# Side-chain edits to a minibinder against a SUKH-4 family immunity protein

The target is a SUKH-4 family immunity protein from Micrococcaceae.

Target sequence: MNDDQIAEGLAPLVPIGLEDIPLDGNWLEPPFNNDESGRAVIFNDGDFQFVAVNRSTGAVYCVCEDDESLMASSLAQLVDIATVWGAIDRDSVGPEDDDADFAKVAIDFEQRLKKIDPAAARPNEFWSLYAEELSNSS

Starting binder sequence: LRELMAEIARRMRREARRRGVRTNEEFVALFREFRAEFVAEALARGEPDPVRPRRLFRLLQRPLRREILQ

Folding the sequences together gives this model.
Amino acid sequence: MNDDQIAEGLAPLVPIGLEDIPLDGNWLEPPFNNDESGRAVIFNDGDFQFVAVNRSTGAVYCVCEDDESLMASSLAQLVDIATVWGAIDRDSVGPEDDDADFAKVAIDFEQRLKKIDPAAARPNEFWSLYAEELSNSS
Amino acid sequence: LRELMAEIARRMRREARRRGVRTNEEFVALFREFRAEFVAEALARGEPDPVRPRRLFRLLQRPLRREILQ
């Protein structure tokens, strides 16, 4: 995948949908720099963490220092997952929202995640951990 | 593990106030310290490897940065 194909894949999330992804930093524009493996860096938070797209497979990873987790198997799957996540009323699932059924919301999100991208739904991958956080919000 | 994470986050917030953390560089340095402490304590309490606690603590990076820096 070249930079134009990556930008086209992300276009449904630009500009508002990218803010729904629960990362704090800078979403980057083409031309994308490459990481040490030749993956396109589409987000960074200084040197602490970044998001990389595998140009051969389209898989998207969140890289934090010496650890990485799968965000999506493709840009299209990332768009679908981020759209589902963004549709969750985050104010209603906050720690001070007494009316939210966090367990039900988390089960629904995890089921949708598995349907969109089974690989991203494996234990301890990026979105699976956010599904756990949702279910354990107090 | 969740109770431990909440306790370590409280300690991190106190230490940020004590040090007067104001910049992102100071925040990241502090975050690395407390993530390491959380992982070490999680392993001491029976967590089988460091991957899960490291990834869990990373989920706090955004809310802690927003609270501590503004």

All structures are computed, and every statement about binding is a prediction drawn from a modelled interface, not a measurement.

## Phenylalanine in place of Leu59

Phenylalanine in place of the binder's Leu59 is predicted to impair binding severely. In the parent, the best design so far, this helix 3 leucine rests against target Leu129 and Tyr130. The candidate cannot be placed reliably on the target, so a poor fit of the larger ring is only an inference.

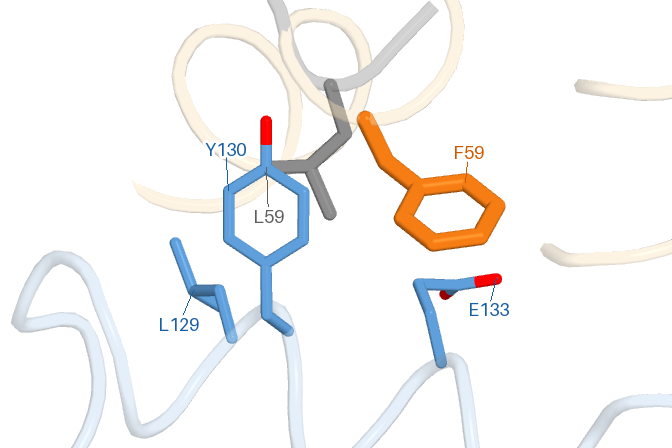
Phenylalanine (orange) in place of Leu59 (gray), with target Leu129, Tyr130 and Glu133 (blue). Each close-up shows one of several predicted models, with close polar atoms joined by dashes; the text follows the consensus of the predictions, so the two can differ.

## Glutamine in place of Arg55

With glutamine in place of Arg55 in helix 3, computed binding goes down. The arginine forms a salt bridge with target Asp67 and hydrogen bonds to the backbone of Glu68 and Asn124. The shorter, neutral glutamine retains only a contact with target Leu129, suggesting that reach and charge matter here.

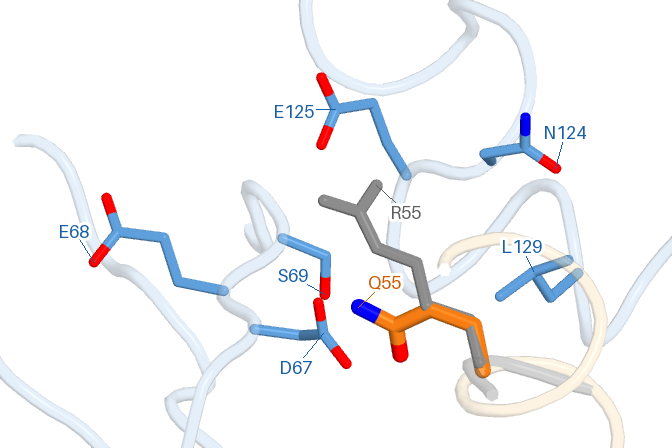
Glutamine in place of Arg55, with target Asp67, Glu68, Asn124 and Leu129.

## Methionine in place of Arg58

Methionine in place of Arg58 in helix 3 is predicted to improve binding. It keeps the arginine's contact with target Cys64 and adds Phe48, a nonpolar pair that plausibly suits a flexible, uncharged side chain. Binder Arg62 also gains a hydrogen bond to the backbone of target Leu23. This candidate becomes the parent.

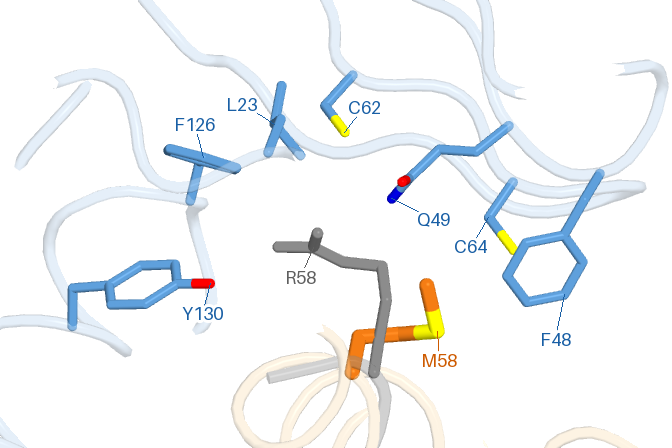
Methionine in place of Arg58, with target Leu23, Phe48 and Cys64.

## Tryptophan in place of Met58

Predicted affinity is lower with tryptophan in place of Met58. The ring keeps target Cys64, reaches Leu23, Cys62 and Phe126 and hydrogen bonds to Gln49, but gives up Phe48. Binder Arg62 loses its bond to target Leu23, and binder Arg65 its salt bridge to Asp24, so the extra bulk may cost more than it adds.

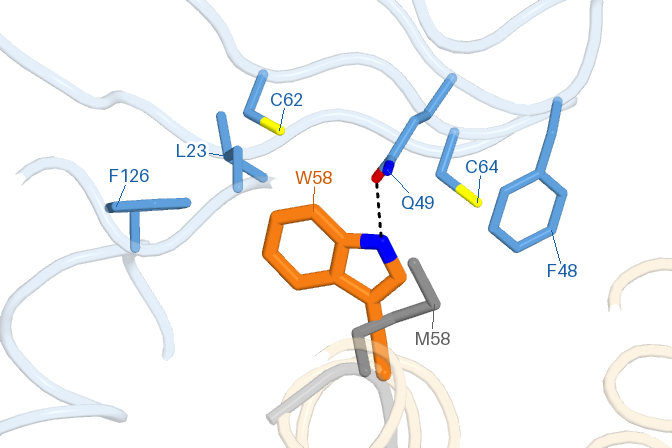
Tryptophan in place of Met58, with target Leu23, Phe48, Gln49, Cys64 and Phe126.

## Phenylalanine in place of Arg55

The candidate with phenylalanine in place of Arg55 is expected to be a much weaker binder. Its bound position is too uncertain to assign contacts. A phenyl ring cannot, however, reproduce the parent's salt bridges to target Asp67 and Glu125 or its hydrogen bonds to the target backbone.

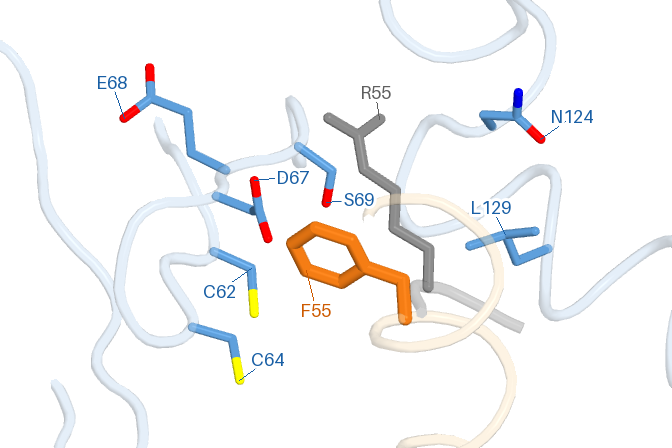
Phenylalanine in place of Arg55, with target Asp67, Glu68, Ser69 and Asn124.

## Aspartate in place of Arg52

Aspartate in place of Arg52 in helix 3 lowers predicted affinity. The salt bridge to target Glu132 disappears, and the new carboxylate lies near target Asp67, where repulsion is likely. Hydrogen bonds from the binder backbone to target Asn124 and a new salt bridge from binder Arg54 to Asp67 apparently do not compensate.

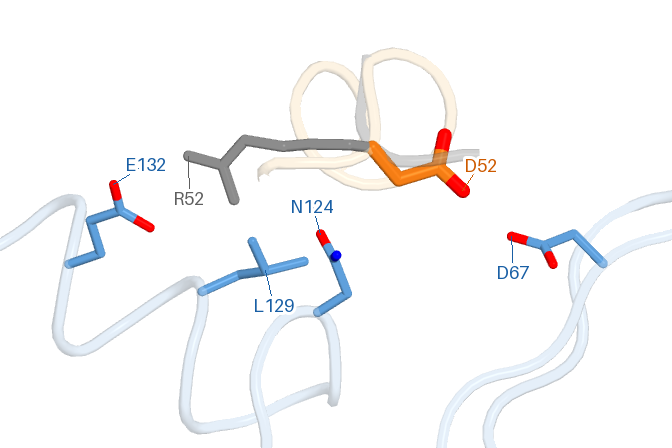
Aspartate in place of Arg52, with target Asp67, Asn124 and Glu132.

## Tryptophan in place of Leu59

Computed binding goes down sharply with tryptophan in place of Leu59. The leucine touches target Leu129, Tyr130 and Glu133, whereas tryptophan meets Pro22, Trp85, Phe126, Trp127 and Tyr130. Binder Arg55 loses its salt bridge to target Glu125, and other contacts shift, suggesting that accommodating the ring disturbs the surrounding interface.

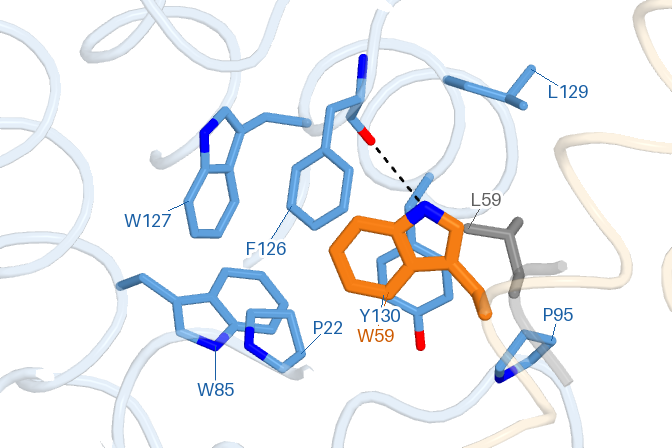
Tryptophan in place of Leu59, with target Pro22, Trp85, Phe126, Trp127 and Tyr130.

## Threonine in place of Arg55

Threonine in place of Arg55 is predicted to impair binding greatly. It touches only target Asp67, with none of the arginine's salt bridges or hydrogen bonds. This small side chain probably cannot span the gap between the target segments carrying Asp67 and Asn124.

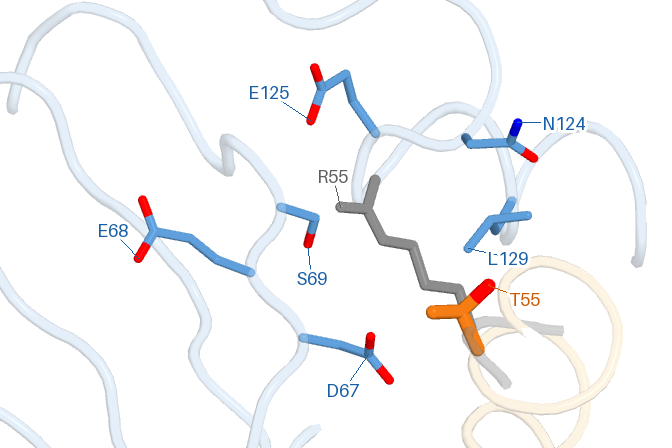
Threonine in place of Arg55, with target Asp67, Glu68, Asn124 and Glu125.

## Tryptophan in place of Arg62

With tryptophan in place of Arg62 in helix 3, predicted affinity is lower. The ring lies along target Pro22, Leu23 and Asp24 and hydrogen bonds to Asp24. That seems a poor exchange for the arginine's salt bridge to Asp24 and its bonds to the backbone of target Ile21 and Leu23.

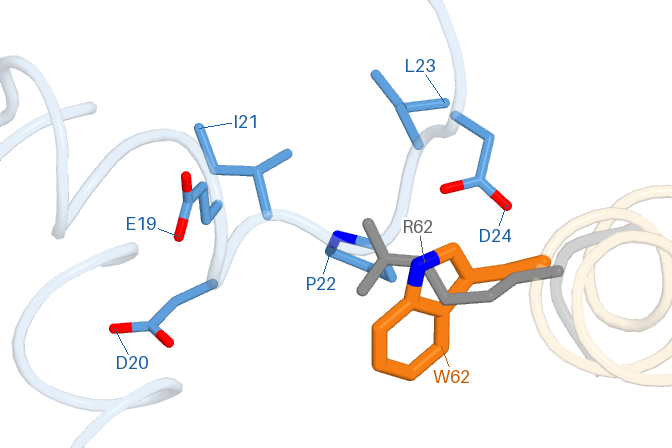
Tryptophan in place of Arg62, with target Ile21, Pro22, Leu23 and Asp24.

## Phenylalanine in place of Leu59, alongside Met58

Phenylalanine in place of Leu59, now in the parent carrying Met58, again sends computed binding far down. The ring touches target Leu129, Tyr130 and Glu133, just as leucine does, so the contacts do not explain the loss.

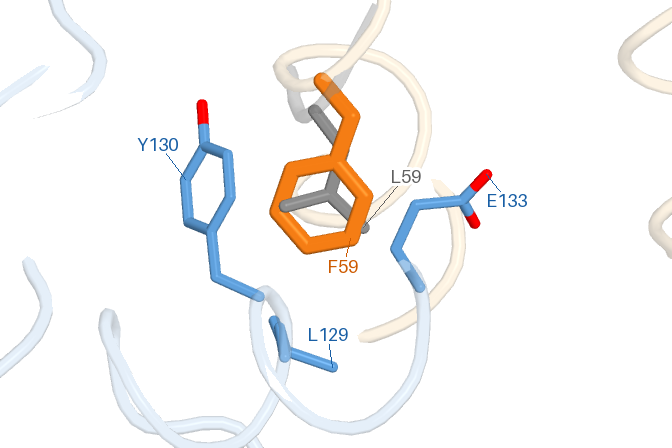
Phenylalanine in place of Leu59, with target Leu129, Tyr130 and Glu133.

## Tryptophan in place of Arg2

Computed binding goes up with tryptophan in place of Arg2 in helix 1. The arginine pairs with target Glu133 and touches Asn136, while tryptophan lies against Glu132, Glu133 and Asn136. Covering this helical surface with a broad ring may be worth more than an exposed salt bridge. The edit is carried forward.

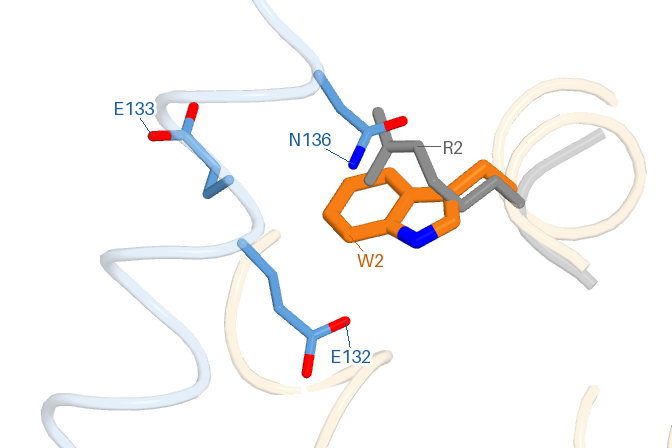
Tryptophan in place of Arg2, with target Glu132, Glu133 and Asn136.

## Glutamine in place of Arg45

Glutamine in place of the binder's Arg45 leaves predicted affinity about the same. Neither side chain at this helix 2 position makes lasting contact with the target, and the parent is retained.

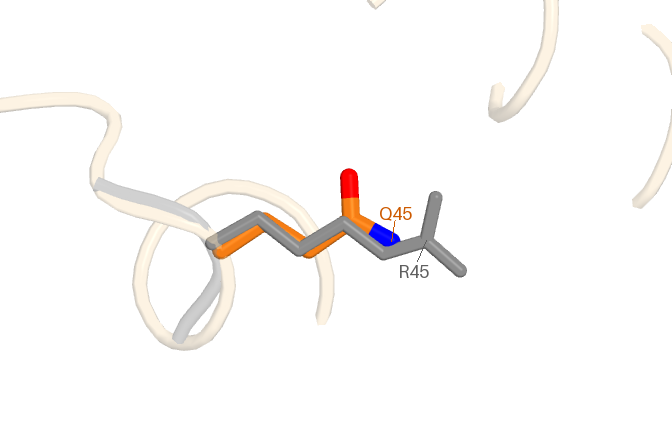
Glutamine in place of Arg45, with no target residue close enough to draw.

## Arginine in place of Leu43

With arginine in place of Leu43, also in helix 2, computed binding is essentially unchanged. Neither residue engages the target consistently, so the added charge appears to find no partner. The edit is not kept.

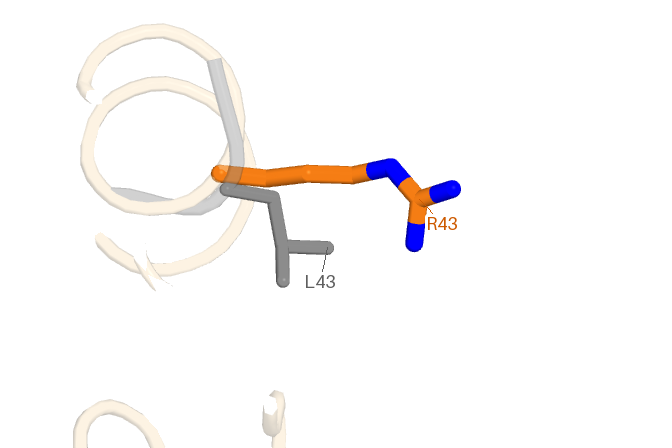
Arginine in place of Leu43, with no target residue near enough to show.

## Lysine in place of Arg66

The candidate with lysine in place of Arg66 in helix 3 is expected to bind about as well as the parent. The salt bridge to target Asp24 is lost, as are binder Arg62's bonds to the target backbone, which suggests that these interactions are dispensable. The parent keeps Arg66.

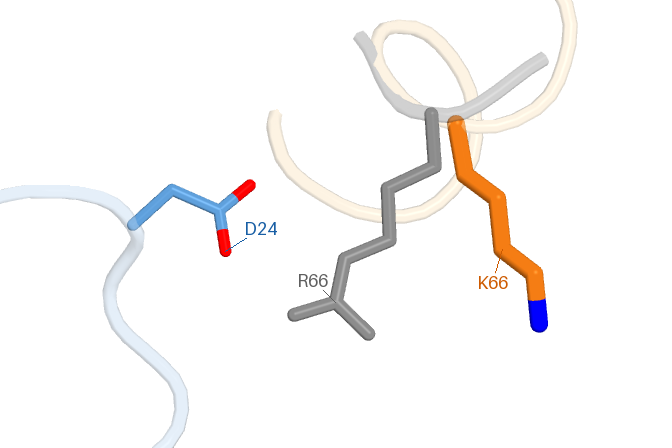
Lysine in place of Arg66, with target Asp24.

## Histidine in place of Arg55

Histidine in place of Arg55 is predicted to impair binding. Shorter and mostly neutral, it touches only target Asn124 and forms no salt bridge to Asp67 or Glu125. Binder Arg35 and Arg54 now pair with Asp67, but seem unable to replace the lost network.

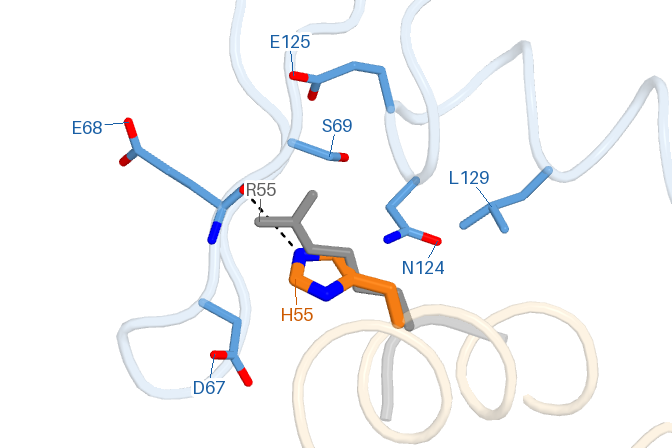
Histidine in place of Arg55, with target Asp67, Asn124 and Glu125.

## Tyrosine in place of Arg55

Predicted affinity is far lower with tyrosine in place of Arg55. The ring covers much the same surface and still hydrogen bonds to the backbone of target Glu68. However, the arginine's salt bridges are gone and binder Arg52 loses hold of target Asn124, so filling the space appears insufficient.

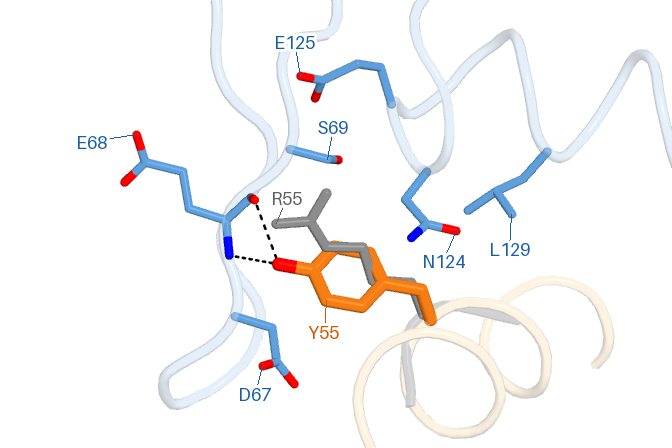
Tyrosine in place of Arg55, with target Asp67, Glu68, Ser69, Asn124 and Glu125.

## Isoleucine in place of Met58

Isoleucine in place of Met58 is expected to give a much weaker binder. Contact with target Cys64 remains, but Phe48 is lost, along with binder Arg62's bonds to the target backbone. Both residues are hydrophobic, so methionine's longer, unbranched shape probably matters.

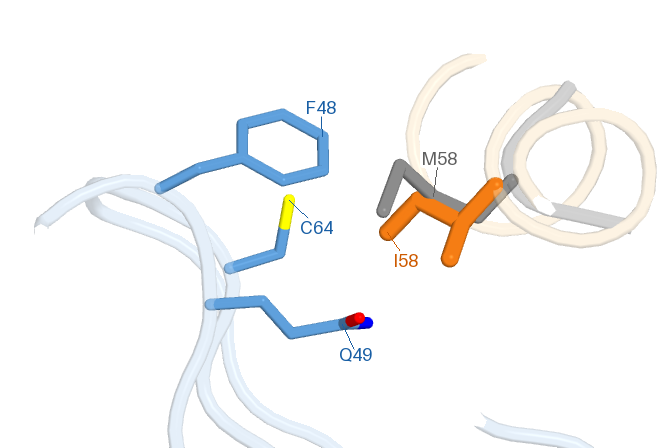
Isoleucine in place of Met58, with target Phe48, Gln49 and Cys64.

## Tyrosine in place of Gln61

Predicted affinity is higher with tyrosine in place of Gln61 in helix 3. A hydrogen bond to target Gln49 gives way to one with Asp45, and the ring settles against Phe48. Combining aromatic packing with a polar bond may explain the gain, which comes even though binder Arg62 loses its bonds to the target backbone. The edit is kept.

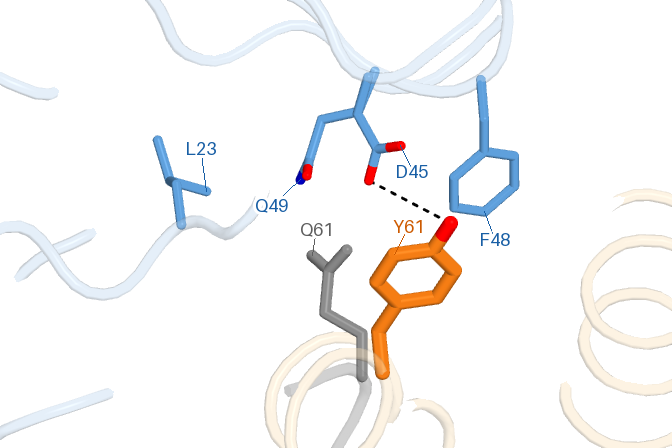
Tyrosine in place of Gln61, with target Asp45, Phe48 and Gln49.

## The final design and what the predictions favor

The best design overall carries tryptophan in place of Arg2, methionine in place of Arg58 and tyrosine in place of Gln61. It is expected to be a much stronger binder than the starting design, and its interface is modelled with confidence.

Final binder sequence: LWELMAEIARRMRREARRRGVRTNEEFVALFREFRAEFVAEALARGEPDPVRPRRLFMLLYRPLRREILQ

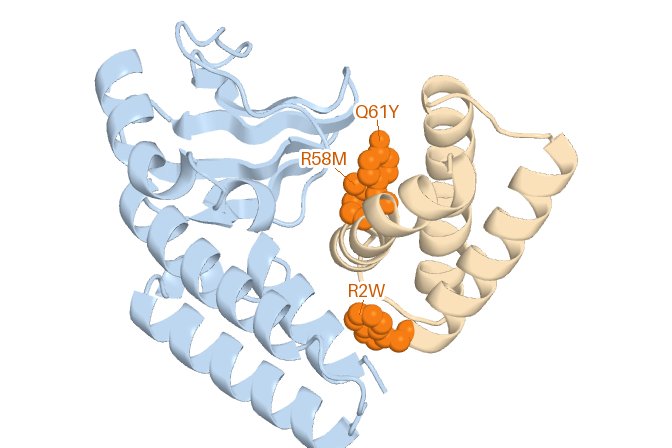
The final complex, with the target pale blue, the binder pale orange and the side chains that differ from the start as orange spheres.

The predictions favor a binder whose helix 3 combines positive charges facing the target's acidic residues with closely fitted nonpolar side chains. Position 55 calls for arginine, which links target Asp67 and Glu125 and the nearby backbone; every replacement tried lowers computed binding. Arginine is also preferred to aspartate at 52, near target Glu132, and to tryptophan at 62, near target Asp24.

For packing, the predictions favor leucine at 59 against target Leu129 and Tyr130, methionine at 58 and tyrosine at 61 around target Phe48, and tryptophan at 2 over target Glu132, Glu133 and Asn136. Binder Val28 and Phe31 also touch Phe48, binder Arg32 and Arg35 pair with target Glu65, and binder Arg65 pairs with target Asp45, although no edit tests these positions.

The models disfavor phenylalanine or tryptophan at 59 and bulky or branched replacements at 58, even where the new side chain touches more of the target. The edits tried at 43, 45 and 66 make little predicted difference.